# A nanobody against a DUF551 domain-containing protein

The target is a DUF551 domain-containing protein from Pasteurellaceae, and the binder is a 112-residue nanobody. Every structure and every statement about binding here comes from computational prediction, with nothing measured.

Target sequence: MESPELVEHNGWIKCTDKLPTLRPTGSSTWVLLWGLEEETDNEETMFQGFMFKGGIFYSESGKCHQVTHWQPLPSPPVTK

Starting design: EVQLVESGGGLVQAGGSLRLSCVASGITIANHLMAWYRQPPGNERDWVATIFLDITAYADSVKGRFTVSRDNAKNTLYLQMNSLEPEDTATYYCWDDNNEIWGQGTLVTVSS

A model of the two together, with the target as the first chain:
Amino acid sequence: MESPELVEHNGWIKCTDKLPTLRPTGSSTWVLLWGLEEETDNEETMFQGFMFKGGIFYSESGKCHQVTHWQPLPSPPVTK
Amino acid sequence: EVQLVESGGGLVQAGGSLRLSCVASGITIANHLMAWYRQPPGNERDWVATIFLDITAYADSVKGRFTVSRDNAKNTLYLQMNSLEPEDTATYYCWDDNNEIWGQGTLVTVSS
Repeated sequence: MESPELVEHNGWIKCTDKLPTLRPTGSSTWVLLWGLEEETDNEETMFQGFMFKGGIFYSESGKCHQVTHWQPLPSPPVTK
Repeated sequence: EVQLVESGGGLVQAGGSLRLSCVASGITIANHLMAWYRQPPGNERDWVATIFLDITAYADSVKGRFTVSRDNAKNTLYLQMNSLEPEDTATYYCWDDNNEIWGQGTLVTVSS
């Protein structure tokens, strides 16, 4: 069993271990996703997206094919 | 000059309908996570509805009465409000979650 320290060091969270928290609006915040964005993709990659109610992940391209991991986006820089 | 501009608000009697529009300029919103919020007088901004592509979500208080939609050719977000109640009185704002931008708001007053 991997320790929480190894997961935090790597940063990736398995979707089978924990899913992003949904906001009251029905979606998670935007996060980094790891998986197959399109059904035709042959290799897993990193891309941005969110989870919507029902446990389905979306990117700007639409419903994601398979997402296995996620992690929070870094905090934005302080800007005005 | 990125802007969201709401319109269509006004005074309506209870049981009536209004359609709000939110026109985006300086950005294209077709693939954005967009939402409507409302701020009743003297209260905080409350979430009303969310739309992303063809998926939608609604607050319980408006479900079945309000419909959010989008016209990508006009770069415009809509909120159709039916069966309005005095409790729906608020300033309504559109929100672009991708860019974290608010519109200026449009006032809806529902009289009994």

Residues are numbered sequentially along each chain, without an antibody numbering scheme. In the starting model, binder L33, F52 and I55 cover an aromatic patch formed by target F50, F52 and Y58. Binder W47 and T50 meet the target loop at P24 and T25, while CDR3 residues D97 and N98 reach target R23, W30 and E60. Each step makes one substitution in the parent sequence, meaning the best design so far, and is compared with it.

## CDR1 and CDR2 around target F50 and E60

Step 1 substitutes L to F at position 53 in CDR2, where the leucine only grazes target G62. The change is predicted to strengthen binding and enters the parent sequence. The new ring lies against target E60, S61 and G62, probably reaching loop surface that leucine leaves uncovered.

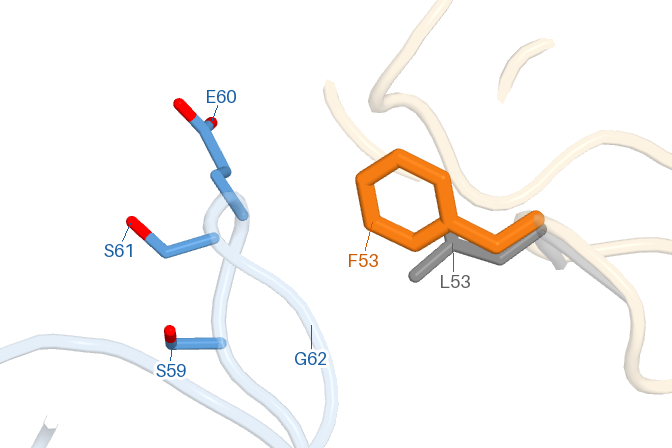
L to F at position 53 beside target E60, S61 and G62, with the old side chain gray, the new one orange and target residues blue. The close-ups each come from a single predicted structure, whose polar contacts are dashed; the text goes by what most predictions agree on, which may be fewer bonds.

Step 2 tries L to F at position 33 in CDR1, whose leucine rests on target F50. The calculation strongly disfavors it, and no reliable complex emerges. Both residues are hydrophobic, so the larger, rigid ring may simply not fit.

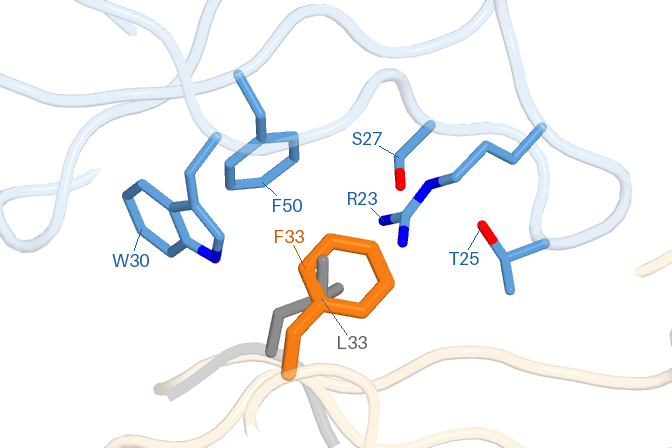
L to F at position 33, with target W30 and F50.

Step 3 makes F to L at position 52 in CDR2, replacing a ring that packs against target F50 and Y58. The predicted effect is strongly negative, with the binder's placement left uncertain. Leucine presumably covers these aromatic residues less well than a flat ring does.

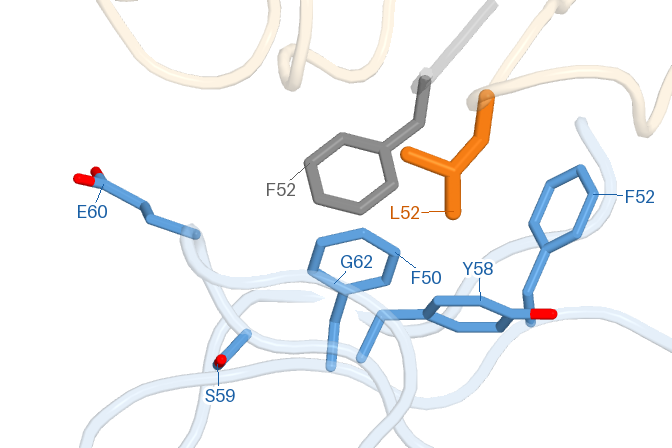
F to L at position 52, with target F50, F52 and Y58.

Step 4 is N to D at position 31, a CDR1 residue lying against target E60. This is predicted to destabilize the complex severely, and no dependable pose is found. Aspartate keeps the shape but puts a negative charge beside the glutamate, making repulsion a likely cause.

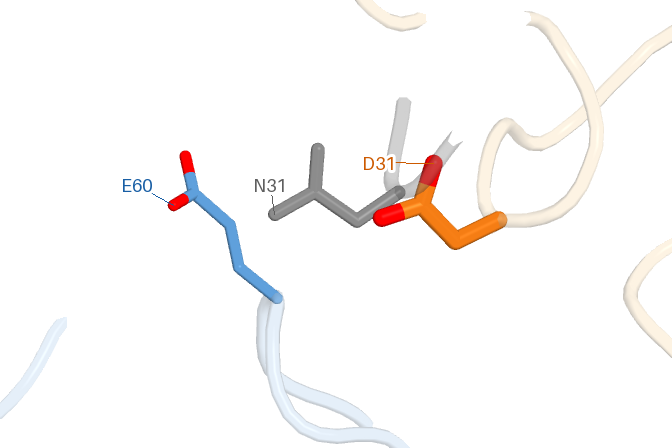
N to D at position 31, with target E60.

## CDR3 near target R23 and W30

Step 5 substitutes E to K at position 100, where the glutamate has no consistent contact with the target. The variant is superior by the score and becomes the parent sequence. The lysine sits near target R23, a pairing of like charges that would ordinarily repel, so the contacts do not explain the gain.

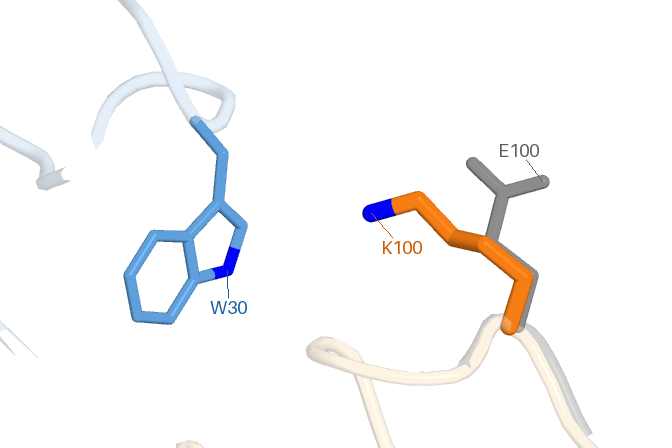
E to K at position 100, with target W30.

Step 6 tests D to V at position 97, whose aspartate forms a salt bridge with target R23 and a hydrogen bond with target W30. Predicted binding weakens sharply, and the model settles on no trustworthy arrangement. Valine can make neither polar interaction, which probably accounts for the loss.

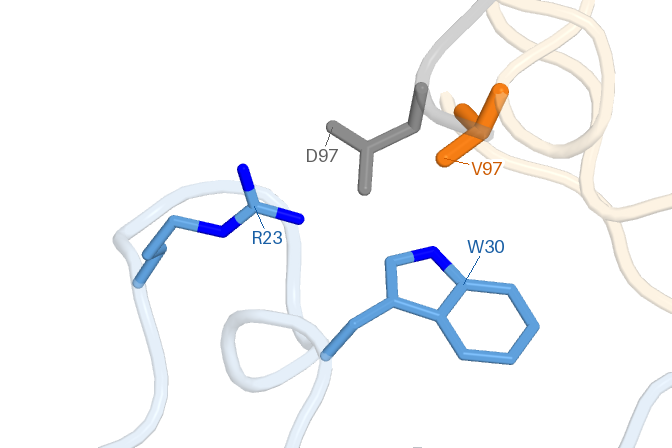
D to V at position 97, with target R23 and W30.

## The CDR2 rings near target Y58 and G62

Step 7 makes F to T at position 53, where the ring now rests on target S61 and G62. The score is essentially unchanged, and the parent sequence keeps F53. Threonine makes no lasting target contact, so the ring's packing appears dispensable here and may not be the whole explanation for step 1.

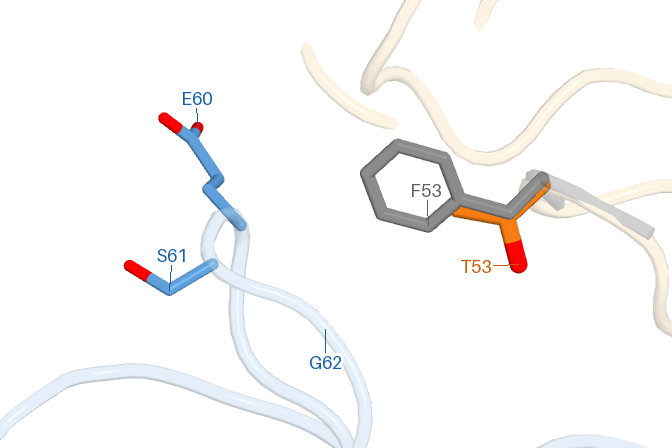
F to T at position 53, with target E60, S61 and G62.

Step 8 repeats F to L at position 52, now with K100 present, again removing the ring from target F50 and Y58. The variant is inferior by the score, though less severely than before. Leucine touches target F50, F52 and Y58, and binder T50, F53 and I55 gain contacts with target F52, Y58 and K53, respectively. However, binder I55 leaves target Y58, and binder N31 and N98 lose their packing and hydrogen bond, respectively, with target E60. The smaller side chain seems to reseat the interface less favorably.

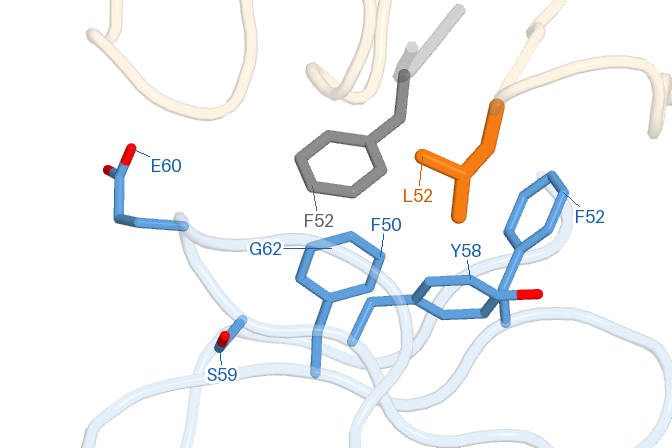
F to L at position 52, with target F50, F52, Y58 and E60.

Step 9 takes the same ring off target F50 and Y58 with F to V at position 52. The calculation heavily disfavors this and cannot place the binder with confidence. Valine is shorter than leucine and probably leaves still more of the patch uncovered.

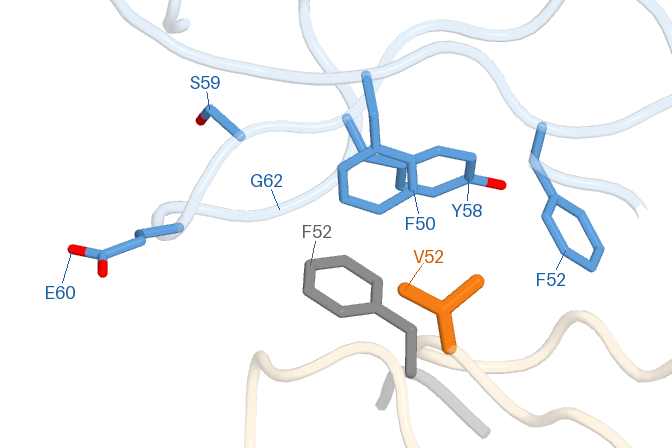
F to V at position 52, with target F50, F52 and Y58.

## Contacts with target F50, R23 and W30

Step 10 substitutes L to D at position 33, the leucine against target F50. The predicted effect is severely negative, and no convincing complex forms. Burying a carboxylate against a phenyl ring would cost hydration and sacrifice hydrophobic packing.

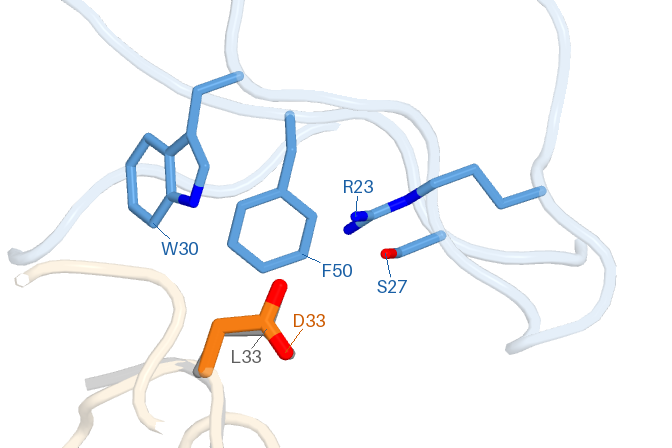
L to D at position 33, laid onto the earlier design's pose, with target W30 and F50.

Step 11 tries D to S at position 97, the partner of target R23 and W30. It is predicted to weaken binding greatly, leaving the pose unresolved. Serine can form hydrogen bonds but is short and neutral. Together with valine, it suggests that this site needs the charge and reach of a carboxylate.

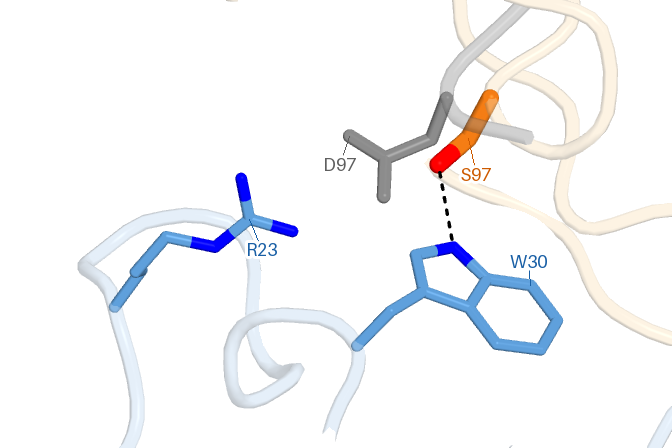
D to S at position 97, with target R23 and W30.

Step 12 is F to D at position 52, between target F50 and Y58 in the parent model. The variant is far inferior by the score and has no reliable binding mode. Aspartate gives up the ring and brings charge to a largely nonpolar patch, and both probably hurt.

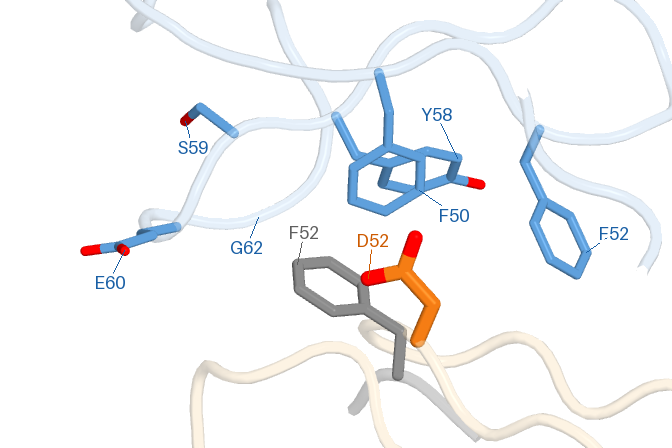
F to D at position 52, laid onto the earlier design's pose, with target F50, F52 and Y58.

## CDR2 along the target's strands and loops

Step 13 makes A to M at position 57, where alanine lightly brushes target T25, F52 and K53. The substitution is predicted to destabilize the complex. Methionine packs against target G26 and F52, binder L33 also reaches target F52, and binder F52 adds target F52 and G62. Meanwhile, binder W47 loses target P24, and binder T50 loses its hydrogen bond to the target T25 backbone. The added bulk may pry that loop away, at a cost the new packing does not repay.

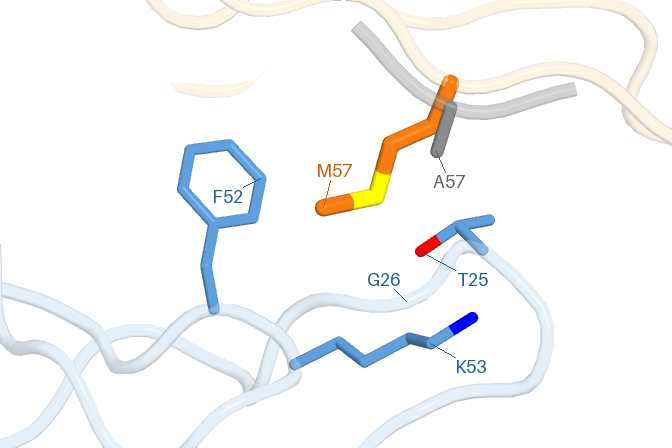
A to M at position 57, with target T25, G26, F52 and K53.

Step 14 substitutes I to L at position 55, which sits on target F52 and Y58. The calculation favors it, and L55 joins the parent sequence. Leucine keeps both contacts, and binder F52 now also touches target G62. Moving the branch away from the backbone may let CDR2 settle more closely.

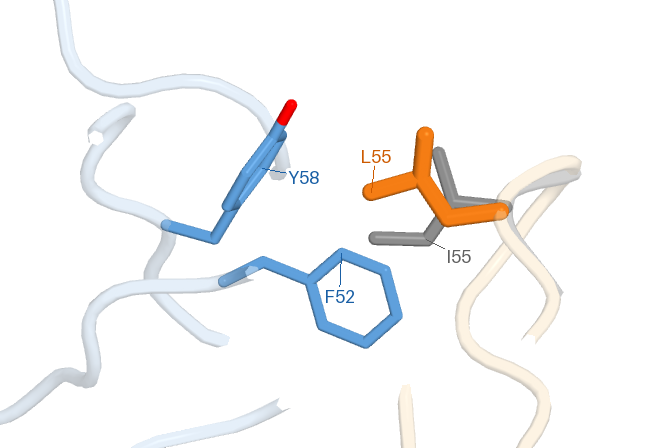
I to L at position 55, with target F52 and Y58.

Step 15 tests A to P at position 57, where alanine now lies against target K53. The predicted effect is very negative, with no credible pose. Proline restricts the backbone and removes its amide hydrogen, which could distort the strand leading out of CDR2.

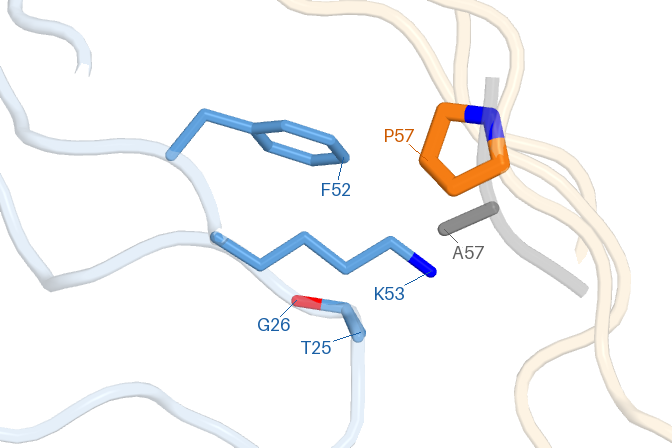
A to P at position 57, with target T25, F52 and K53.

Step 16 is F to N at position 53, whose ring touches target G62 in this parent sequence. Binding is predicted to weaken. Asparagine finds no stable partner, binder F52 loses target G62, and binder N31 loses a hydrogen bond to the target E60 backbone. Threonine also lacks contacts here yet is tolerated in an earlier parent, so these neighboring losses may matter more than the missing ring.

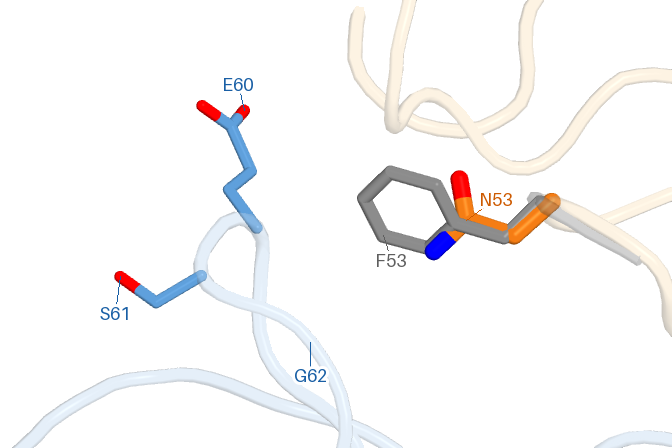
F to N at position 53, with target E60, S61 and G62.

## Beside target W30 and K53

Step 17 substitutes L to I at position 33, on target F50. The calculation disfavors the change. Isoleucine touches both target W30 and F50, and binder F53 regains target S61, but binder F52 slips off target G62. Since even an isomer does worse, this site seems sensitive to shape as well as hydrophobicity.

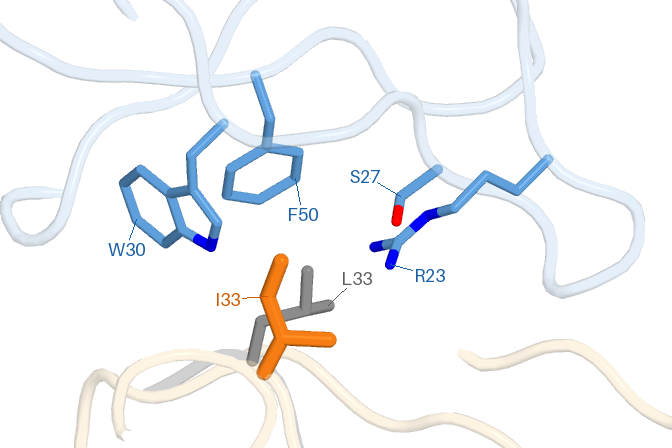
L to I at position 33, with target W30 and F50.

Step 18 makes N to E at position 98 in CDR3, where asparagine packs against target W30 and hydrogen-bonds to target E60. The complex is predicted to be greatly destabilized, and its geometry becomes uncertain. Glutamate is longer, lacks the amide donor and would probably repel target E60.

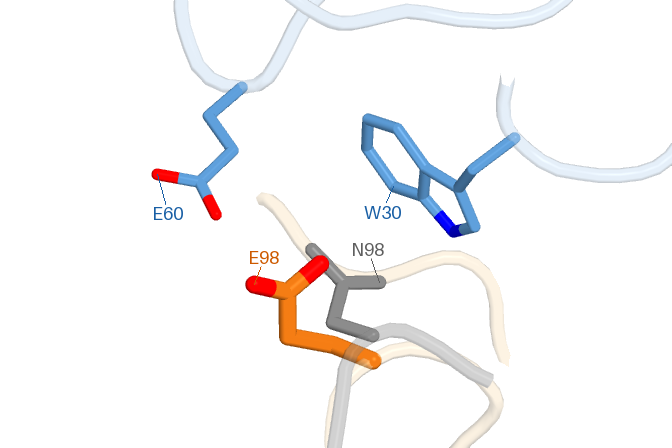
N to E at position 98, with target W30 and E60.

Step 19 tries T to K at position 56 in CDR2, which only skims target F52 and K53. The variant is inferior by the score. Lysine makes the same faint contacts, so they offer no clear explanation, although repulsion from target K53 is possible.

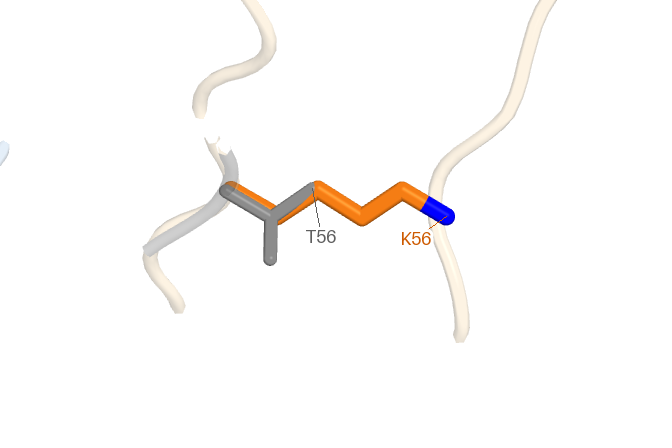
T to K at position 56, with no target residue close enough to be drawn.

## What the target wants from a binder

The best design comes from step 14 and carries F53, L55 and K100. It is far superior to the starting design by the score, and its interface is predicted with confidence.

Final design: EVQLVESGGGLVQAGGSLRLSCVASGITIANHLMAWYRQPPGNERDWVATIFFDLTAYADSVKGRFTVSRDNAKNTLYLQMNSLEPEDTATYYCWDDNNKIWGQGTLVTVSS

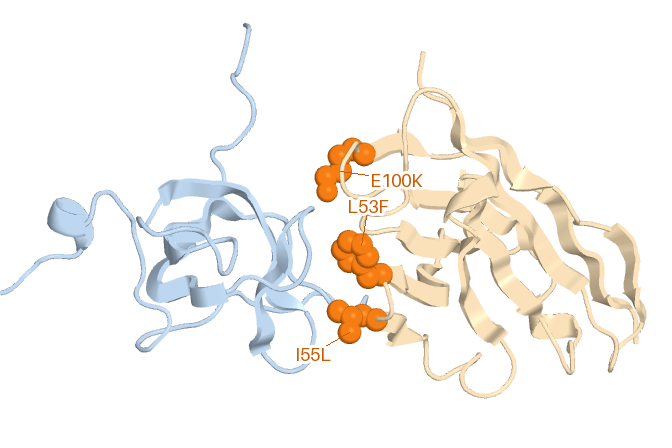
The whole final complex, with the target pale blue, the binder pale orange and side chains that differ from the start as orange spheres.

The predictions favor closely fitted hydrophobic side chains over target F50, F52 and Y58: leucine at binder position 33, phenylalanine at 52 and leucine at 55. Smaller residues at 52, a ring or an early branch at 33, and aspartate at either are disfavored. Binder position 53, beside target G62, is more permissive, with phenylalanine preferred to leucine or asparagine and threonine about equal.

Around this patch, the predictions favor aspartate at binder position 97 for target R23 and W30, and neutral asparagines at 31 and 98 beside target E60. Binder W47 and T50 hold the target P24 and T25 loop in the model, though neither is varied. Lysine is preferred to glutamate at binder position 100, for reasons the contacts leave open. The calculations argue against acidic residues facing target E60, lysine at binder position 56, and bulk or proline in place of the small alanine at 57.